# Side-chain requirements of a minibinder against a bacterial HD phosphohydrolase-like protein

The target is a bacterial HD phosphohydrolase-like protein.

Target sequence: MTPGDVLARAGRLFAERGGAEYHGEAVTQLEHALQCAALAERDGRPAAWVVAALLHDVGHLLHGHGEAHLADGIDDDHEELGARFLARAFGPAVTEPIRMHVPAKRYLCAARAGYREGLSPASVRSLELQGGPMTAAEAAAFEAHPHFAAAVQLREYDDRAKVVGLATPPFDHFLTYLERCLRADRSA

Starting binder sequence: MTKREREIKDDLRVLRLKILIFTKVVDYYLKNKGKLSKKQRKSQRKFALRLLKSIKEDSDYIYKKFG

The two are predicted to dock like this:
């Protein structure tokens, strides 16, 4: 698949599954994705951060369609599945914050007082399945990652992006950001 | 290449992506609508029609810039 084909597949998944419930929350998967991207755009973040915010949950859409094989791997954690699927279309500035946004929850539970208490019931359940708050050694390694700041910011947007009825730009609004971050198609 | 010419080329690349996504969405819908719920069919049509409106708007804008 070319980089453009990967992006077109992601768009199709949002068209088909974007109306699905987001983890027992009152917003849809598409609404959640658009709210994350809109927060990054509002805050003037780099294009790669806007794209990562938009696409961070694409792994859920792949899994729900039985399309996990498009990521060339076993259907596993959604952030890993999504990052592998997107890697043909986008570089590490997009894919690494996505891969890291679930571990970032474990990080914030360890490093930020009060963070765990603010998690939704769904987020608490997933935290426990993922191994709980990070140890000091894990947190230090996470902080050393080149995409640490992007991953933490994405996690904060992810936590906030469940506002019922919030107006956002539509998916096609963000195509300028997607185009800027898209890998060059190297097939002749 | 001038700034204006570069902007037109950028607009064309985005338009091509919109058309590619629109085509994939509609093709999937037409092939699989019997397997989709009523809610899913409505959601996919709405998404596709929004993209089509955006394609029309981009085409009009490029027409003004190129013409």
């Amino acid at each position: 698949m070319t980089p453009g084909d990967v992006l077109a597949r992601a768009g199709r998944l949002f068209a088909e599954r974007g109306g699905a419930e987001y983890h027992g929350e009152a917003v849809t998967q598409l609404e959640h994705a658009l709210q994350c991207a809109a927060l990054a755009e509002r805050d003037g973040r780099p294009a790669a951060w806007v794209v990562a915010a938009l696409l961070h949950d694409v792994g859920h859409l792949l899994h729900g369609h039985g399309e996990a094989h498009l990521a060339d791997g076993i259907d596993d954690d959604h952030e890993e599945l999504g990052a592998r699927f997107l890697a043909r279309a986008f570089g590490p500035a997009v894919t690494e914050p996505i891969r890291m946004h679930v571990p970032a929850k474990r990080y914030l539970c360890a490093a930020r007082a009060g963070y765990r208490e603010g998690l939704s019931p769904a987020s608490v359940r997933s935290l426990e399945l993922q191994g709980g708050p990070m140890t000091a050694a894990e947190a230090a390694a996470f902080e050393a990652h080149p995409h640490f700041a992007a991953a933490v910011q994405l996690r904060e947007y992810d936590d906030r992006a469940k506002v019922v009825g919030l107006a956002t730009p539509p998916f096609d609004h963000f195509l300028t950001y997607l185009e800027r971050c898209l890998r060059a198609d190297r097939s002749a | 290449m001038t700034k204006r010419e570069r902007e037109i080329k950028d607009d064309l690349r985005v338009l091509r992506l919109k058309i590619l996504i629109f085509t994939k969405v509609v093709d999937y819908y037409l092939k699989n609508k019997g397997k989709l719920s009523k809610k899913q069919r409505k959601s996919q049509r709405k998404f596709a029609l929004r993209l089509l409106k955006s394609i029309k708007e981009d085409s009009d804008y490029i027409y003004k810039k190129f013409g």

All structures here, like all gains, losses and neutral effects, are computed rather than measured.

## The surface around target Ala8, Arg12 and Ala15

The first design combines p.Val25Phe and p.Phe47Asp. In the starting binder, Val25 on helix 1 rests against target Arg12 and Ala15, while Phe47 on helix 2 meets target Ala15 and Phe171. Predicted affinity falls, and neither edit is kept. The variant cannot be placed reliably on the target. A charge in a nonpolar site and crowding at position 25 are both plausible causes, which this design cannot separate.

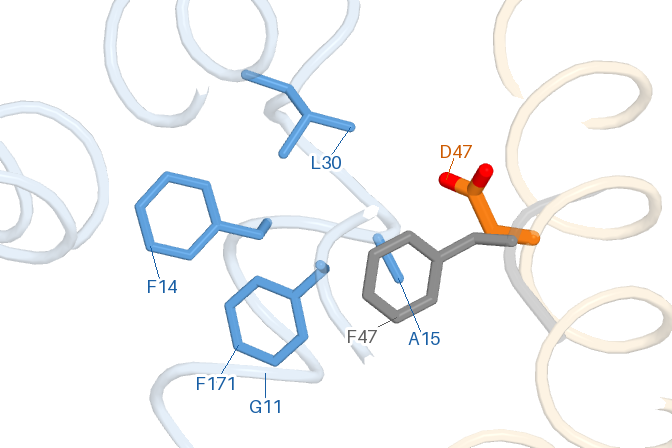
Binder edit p.Phe47Asp, overlaid on the earlier pose, with the old side chain in gray, the new one in orange and target Phe14, Ala15, Leu30 and Phe171 in blue. Each close-up shows one of several predicted models, with close polar atoms joined by dashes; a bond that most other predictions lack is treated as absent in the text.

The edit p.Lys24Glu reverses the charge of a helix 1 residue that lies against target Ala8. The modelled interaction gets much stronger, making this the best design so far. Glu24 retains the Ala8 contact, packs against target Arg12 and forms salt bridges with target Arg9 and Arg12. A carboxylate probably suits these arginines better than a lysine, which they would repel.

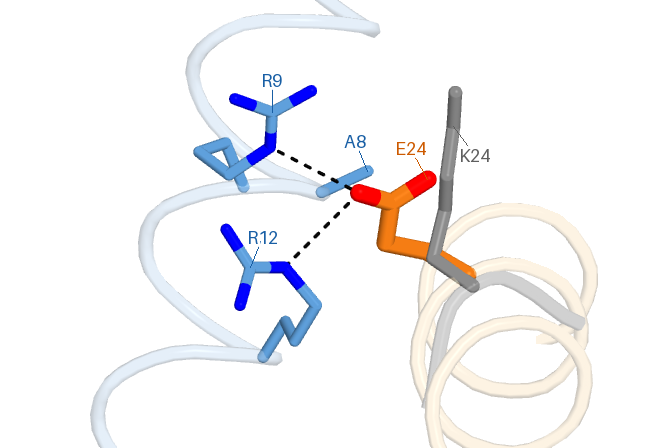
Binder edit p.Lys24Glu beside target Ala8, Arg9 and Arg12.

The next design adds p.Ile21Met and p.Ser43Asp. Ile21 on helix 1 contacts target Ala8, Gly11 and Leu175, whereas Ser43 on helix 2 only grazes target Ala15. The pair is predicted to improve binding, and both edits are carried forward. Met21 additionally reaches target Leu7 and Phe171, suggesting that a long, unbranched chain fits well between the target helices. Asp43 stays peripheral, near target Ala15 and Gly19. Elsewhere, binder Lys39 gains a hydrogen bond to the Gly19 backbone, and binder Phe47 now meets Gly11. Neither edit can take sole credit.

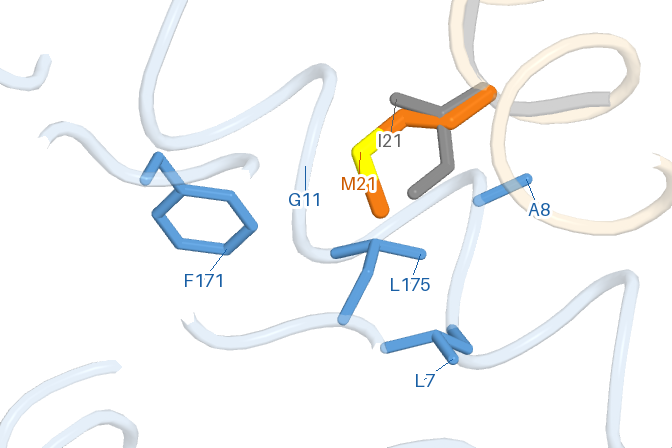
Binder edit p.Ile21Met among target Leu7, Ala8, Gly11, Phe171 and Leu175.

## The surface from target Pro170 to Leu175

On helix 2, p.Arg50Lys replaces an arginine that leans on target Pro170 and Asp172. Predicted affinity falls sharply against the best design so far, so Arg50 stays. Lys50 makes only glancing contact with Asp172. Binder Glu24 also loses its salt bridge to target Arg9, and binder Lys39 its hydrogen bond. Positive charge alone appears insufficient, perhaps because lysine lacks the reach and broad, flat tip of arginine.

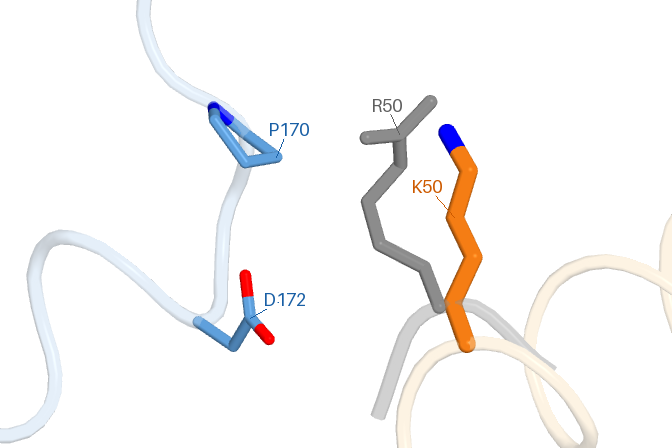
Binder edit p.Arg50Lys with target Pro170 and Asp172.

Another design pairs p.Met21Leu with p.Gln44Phe. Met21 sits among target Leu7, Ala8, Gly11, Phe171 and Leu175, and Gln44 on helix 2 covers target Ala15 and Glu16. Together the edits are predicted to diminish binding greatly, and both are dropped. Leu21 no longer reaches Leu7, Phe44 keeps the partners of the glutamine, and binder Phe47 loses target Gly11. The shorter leucine may leave a gap, although the bulky ring at position 44 could also be responsible.

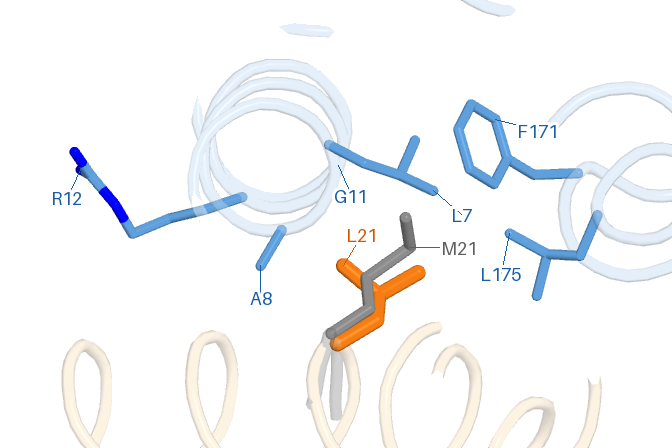
Binder edit p.Met21Leu amid target Leu7, Ala8, Gly11, Phe171 and Leu175.

## Target Arg9 and Arg12

With p.Glu24Gly, the binder gives up a side chain that touches target Ala8 and pairs with Arg9 and Arg12. The modelled interaction gets far weaker, and Glu24 is retained. Gly24 scarcely reaches Arg12. Binder Val14, Leu20 and Tyr28 lose contact with target Leu175, Gly4 and Arg12, respectively, and binder Asp10 approaches the like-charged target Glu179. Beyond removing the charge attraction, glycine may loosen helix 1, since it favors helices poorly.

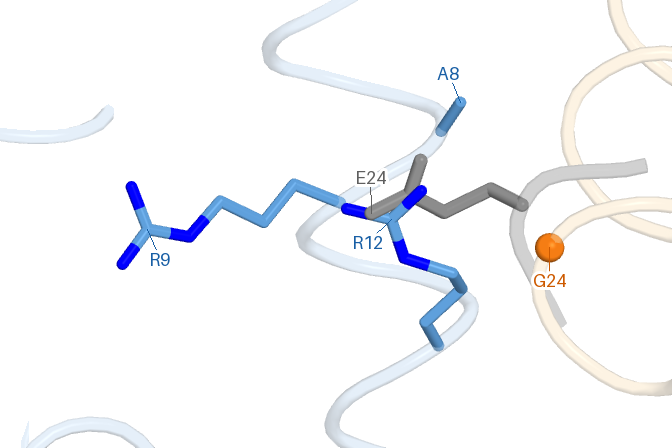
Binder edit p.Glu24Gly opposite target Ala8, Arg9 and Arg12.

## The contact face of binder helix 2

The edits p.Phe47Ser and p.Ser54Tyr come together. In the best design so far, Phe47 nestles among target Gly11, Phe14, Ala15, Leu30 and Phe171, and Ser54 hydrogen-bonds to target Asp172. The combination is predicted to impair binding severely and is set aside. No dependable binding geometry emerges, so loss of the ring and added bulk at position 54 both remain possible explanations.

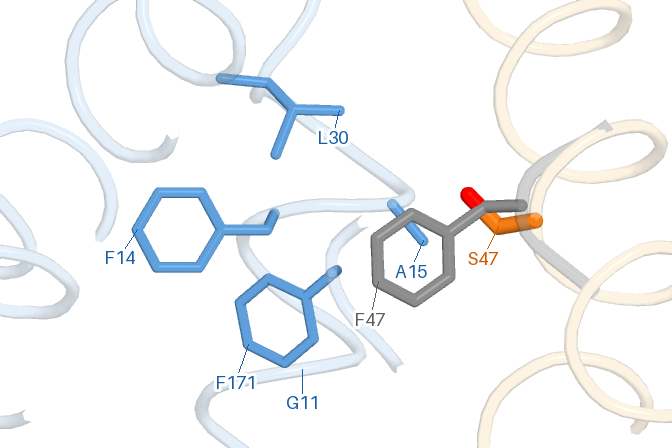
Binder edit p.Phe47Ser, superimposed on the earlier pose, with target Phe14, Ala15, Leu30 and Phe171.

The following design makes p.Phe47Ser alone, removing the ring from the same nonpolar pocket. Again predicted affinity falls steeply, and Phe47 stays. The placement of the binder is uncertain here too. This edit thus suffices for a large loss, probably because a small polar group cannot fill the pocket; the effect of Tyr54 remains unknown.

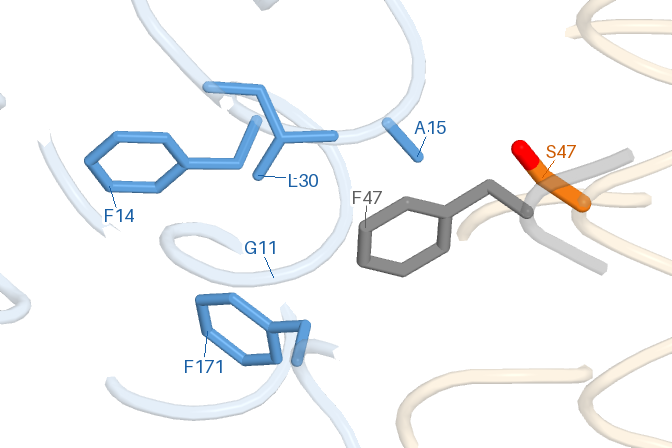
Binder edit p.Phe47Ser with target Gly11, Phe14, Ala15, Leu30 and Phe171.

At the rim, p.Asp43Asn neutralizes a residue that just brushes target Ala15 and Gly19. The modelled interaction gets weaker, so Asp43 is kept. Asn43 makes the same faint contacts, but binder Lys39 loses its hydrogen bond to the Gly19 backbone. The negative charge may help indirectly, for example by steadying this lysine- and arginine-rich stretch of the binder.

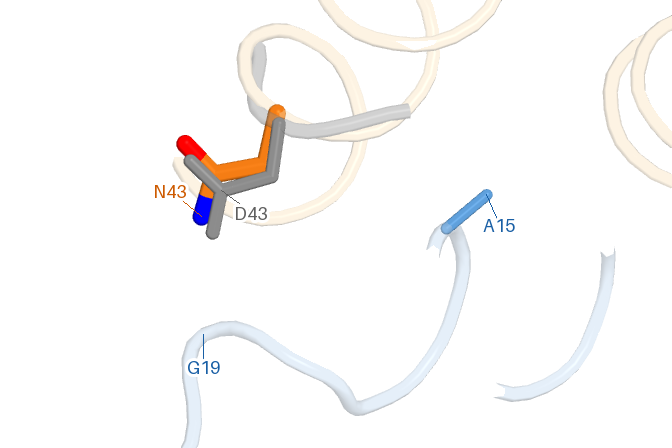
Binder edit p.Asp43Asn near target Ala15 and Gly19.

## The flank from target Pro170 to Leu182

On helix 1, p.Leu17Asp changes a residue packed against target Leu7, Glu179 and Leu182. This is predicted to diminish binding drastically, and the leucine remains. The variant has no well-defined position on the target. Aspartate presumably sacrifices hydrophobic contact with the target leucines while bringing negative charge close to Glu179.

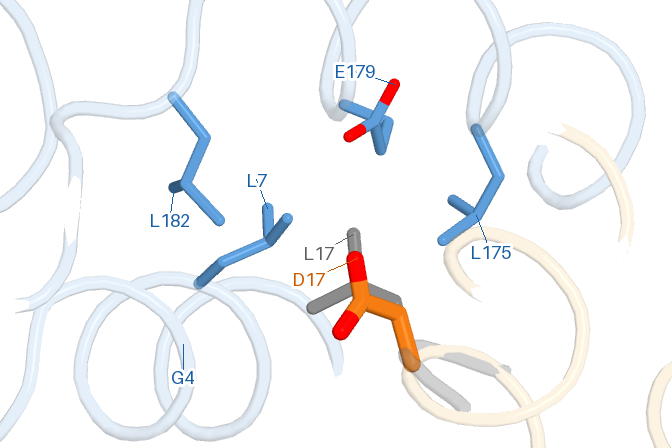
Binder edit p.Leu17Asp, laid over the earlier pose, with target Leu7, Glu179 and Leu182.

The edit p.Arg50Met returns to the arginine lying on target Pro170 and Asp172. Predicted affinity falls, and the edit is discarded. Met50 keeps both contacts and adds target Phe171, but cannot pair with the charge of Asp172. Since the loss is milder than with lysine, packing seems to matter considerably here, with arginine supplying both packing and charge.

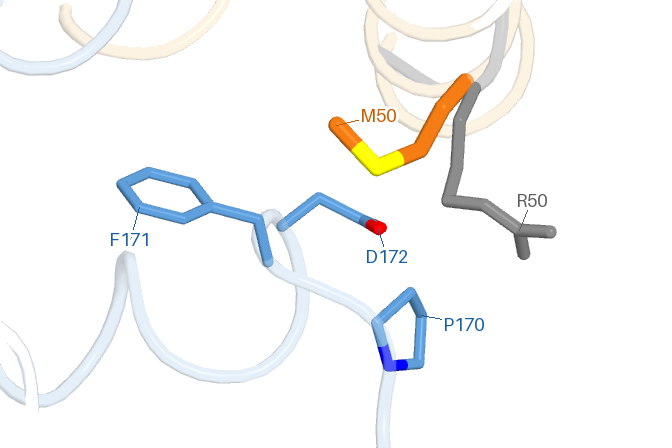
Binder edit p.Arg50Met alongside target Pro170, Phe171 and Asp172.

## The rim at target Ala15, Glu16 and Gly19

In p.Gln44Met, a nonpolar chain replaces the glutamine that covers target Ala15 and Glu16. The edit is predicted to boost binding and joins the best design so far. Met44 has the same partners, and binder Leu36, in the loop, now contacts Glu16. Methionine may be a better match for the alanine methyl group and the aliphatic part of the glutamate. The gain comes although binder Glu24 loses its salt bridge to target Arg12 and binder Lys39 its hydrogen bond, suggesting that neither is indispensable.

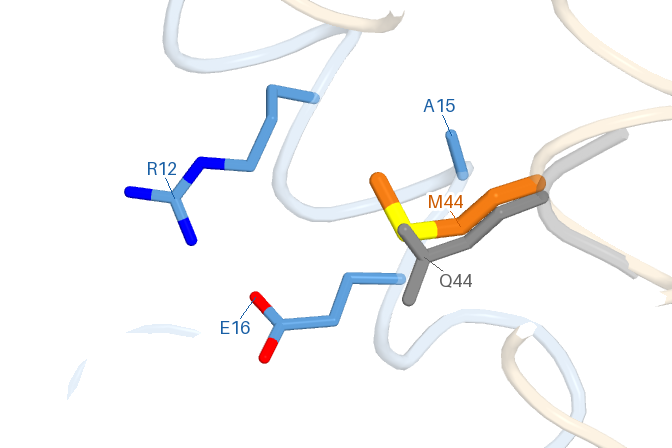
Binder edit p.Gln44Met next to target Arg12, Ala15 and Glu16.

The edit p.Asp43Lys reverses the charge of the residue skimming target Ala15 and Gly19. It is predicted to impair binding and is not adopted. Lys43 now packs against Gly19, so the contacts do not explain the loss. Taken with the asparagine variant, the result suggests a preference for negative charge.

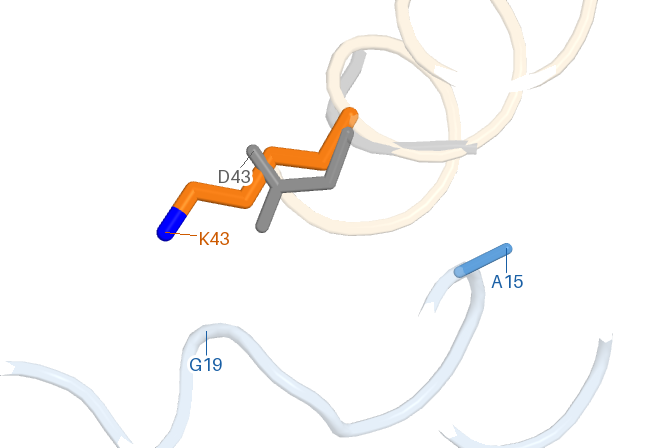
Binder edit p.Asp43Lys with target Ala15 and Gly19.

One helical turn away, p.Lys39His replaces a lysine now in only marginal contact with target Gly19. Predicted affinity is essentially unchanged, and Lys39 stays. His39 finds no consistent partner, and binder Phe47 loses contact with target Leu30. Position 39 appears to contribute little in this background.

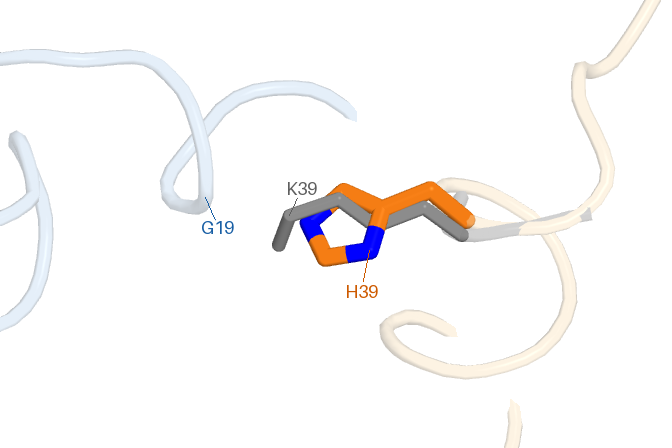
Binder edit p.Lys39His and target Gly19.

## The nonpolar sites at target Leu7 and Phe14

The next design combines p.Leu17Phe and p.Phe47Leu. Leu17 contacts target Leu7, Glu179 and Leu182, while Phe47 occupies the pocket of target Gly11, Phe14, Ala15, Leu30 and Phe171. The modelled interaction gets much weaker, and neither edit is retained. Phe17 keeps the former partners and adds target Gly4, but Leu47 touches only Ala15. Binder Ser54 no longer packs against target Asp172, although binder Glu24 regains its salt bridge to Arg12 and binder Lys39 settles against Gly19. An underfilled pocket is the likeliest cause, but a cost from Phe17 cannot be excluded.

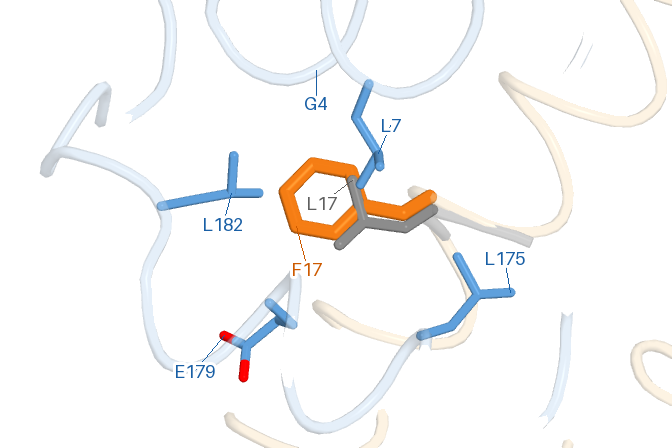
Binder edit p.Leu17Phe among target Gly4, Leu7, Leu175, Glu179 and Leu182.

## The interface as a whole

The best design overall carries p.Ile21Met, p.Lys24Glu, p.Ser43Asp and p.Gln44Met. Its interface is modelled with confidence, and its predicted binding is far better than that of the starting binder.

Final binder sequence: MTKREREIKDDLRVLRLKILMFTEVVDYYLKNKGKLSKKQRKDMRKFALRLLKSIKEDSDYIYKKFG

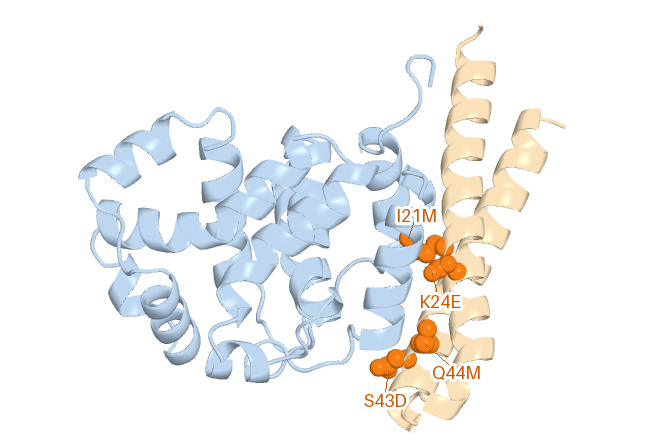
The final complex, with the target in pale blue, the binder in pale orange and side chains that differ from the start as orange spheres.

The predictions favor a nonpolar core supplied by both binder helices: phenylalanine at position 47 in the pocket by target Phe14 and Phe171, and leucine at 17 against target Leu7 and Leu182. Methionine at 21 probably extends this core, though it is only assessed alongside other edits. Around the core, they favor glutamate at 24 facing target Arg9 and Arg12, arginine at 50 over target Pro170 and Asp172, methionine at 44 over target Ala15 and Glu16, and aspartate at 43.

They argue against a small polar residue at position 47, an acid at 17, lysine or glycine at 24, and loss of the negative charge at 43. Even a conservative exchange can be costly, as with lysine at 50, whereas peripheral position 39 accepts histidine with little predicted effect.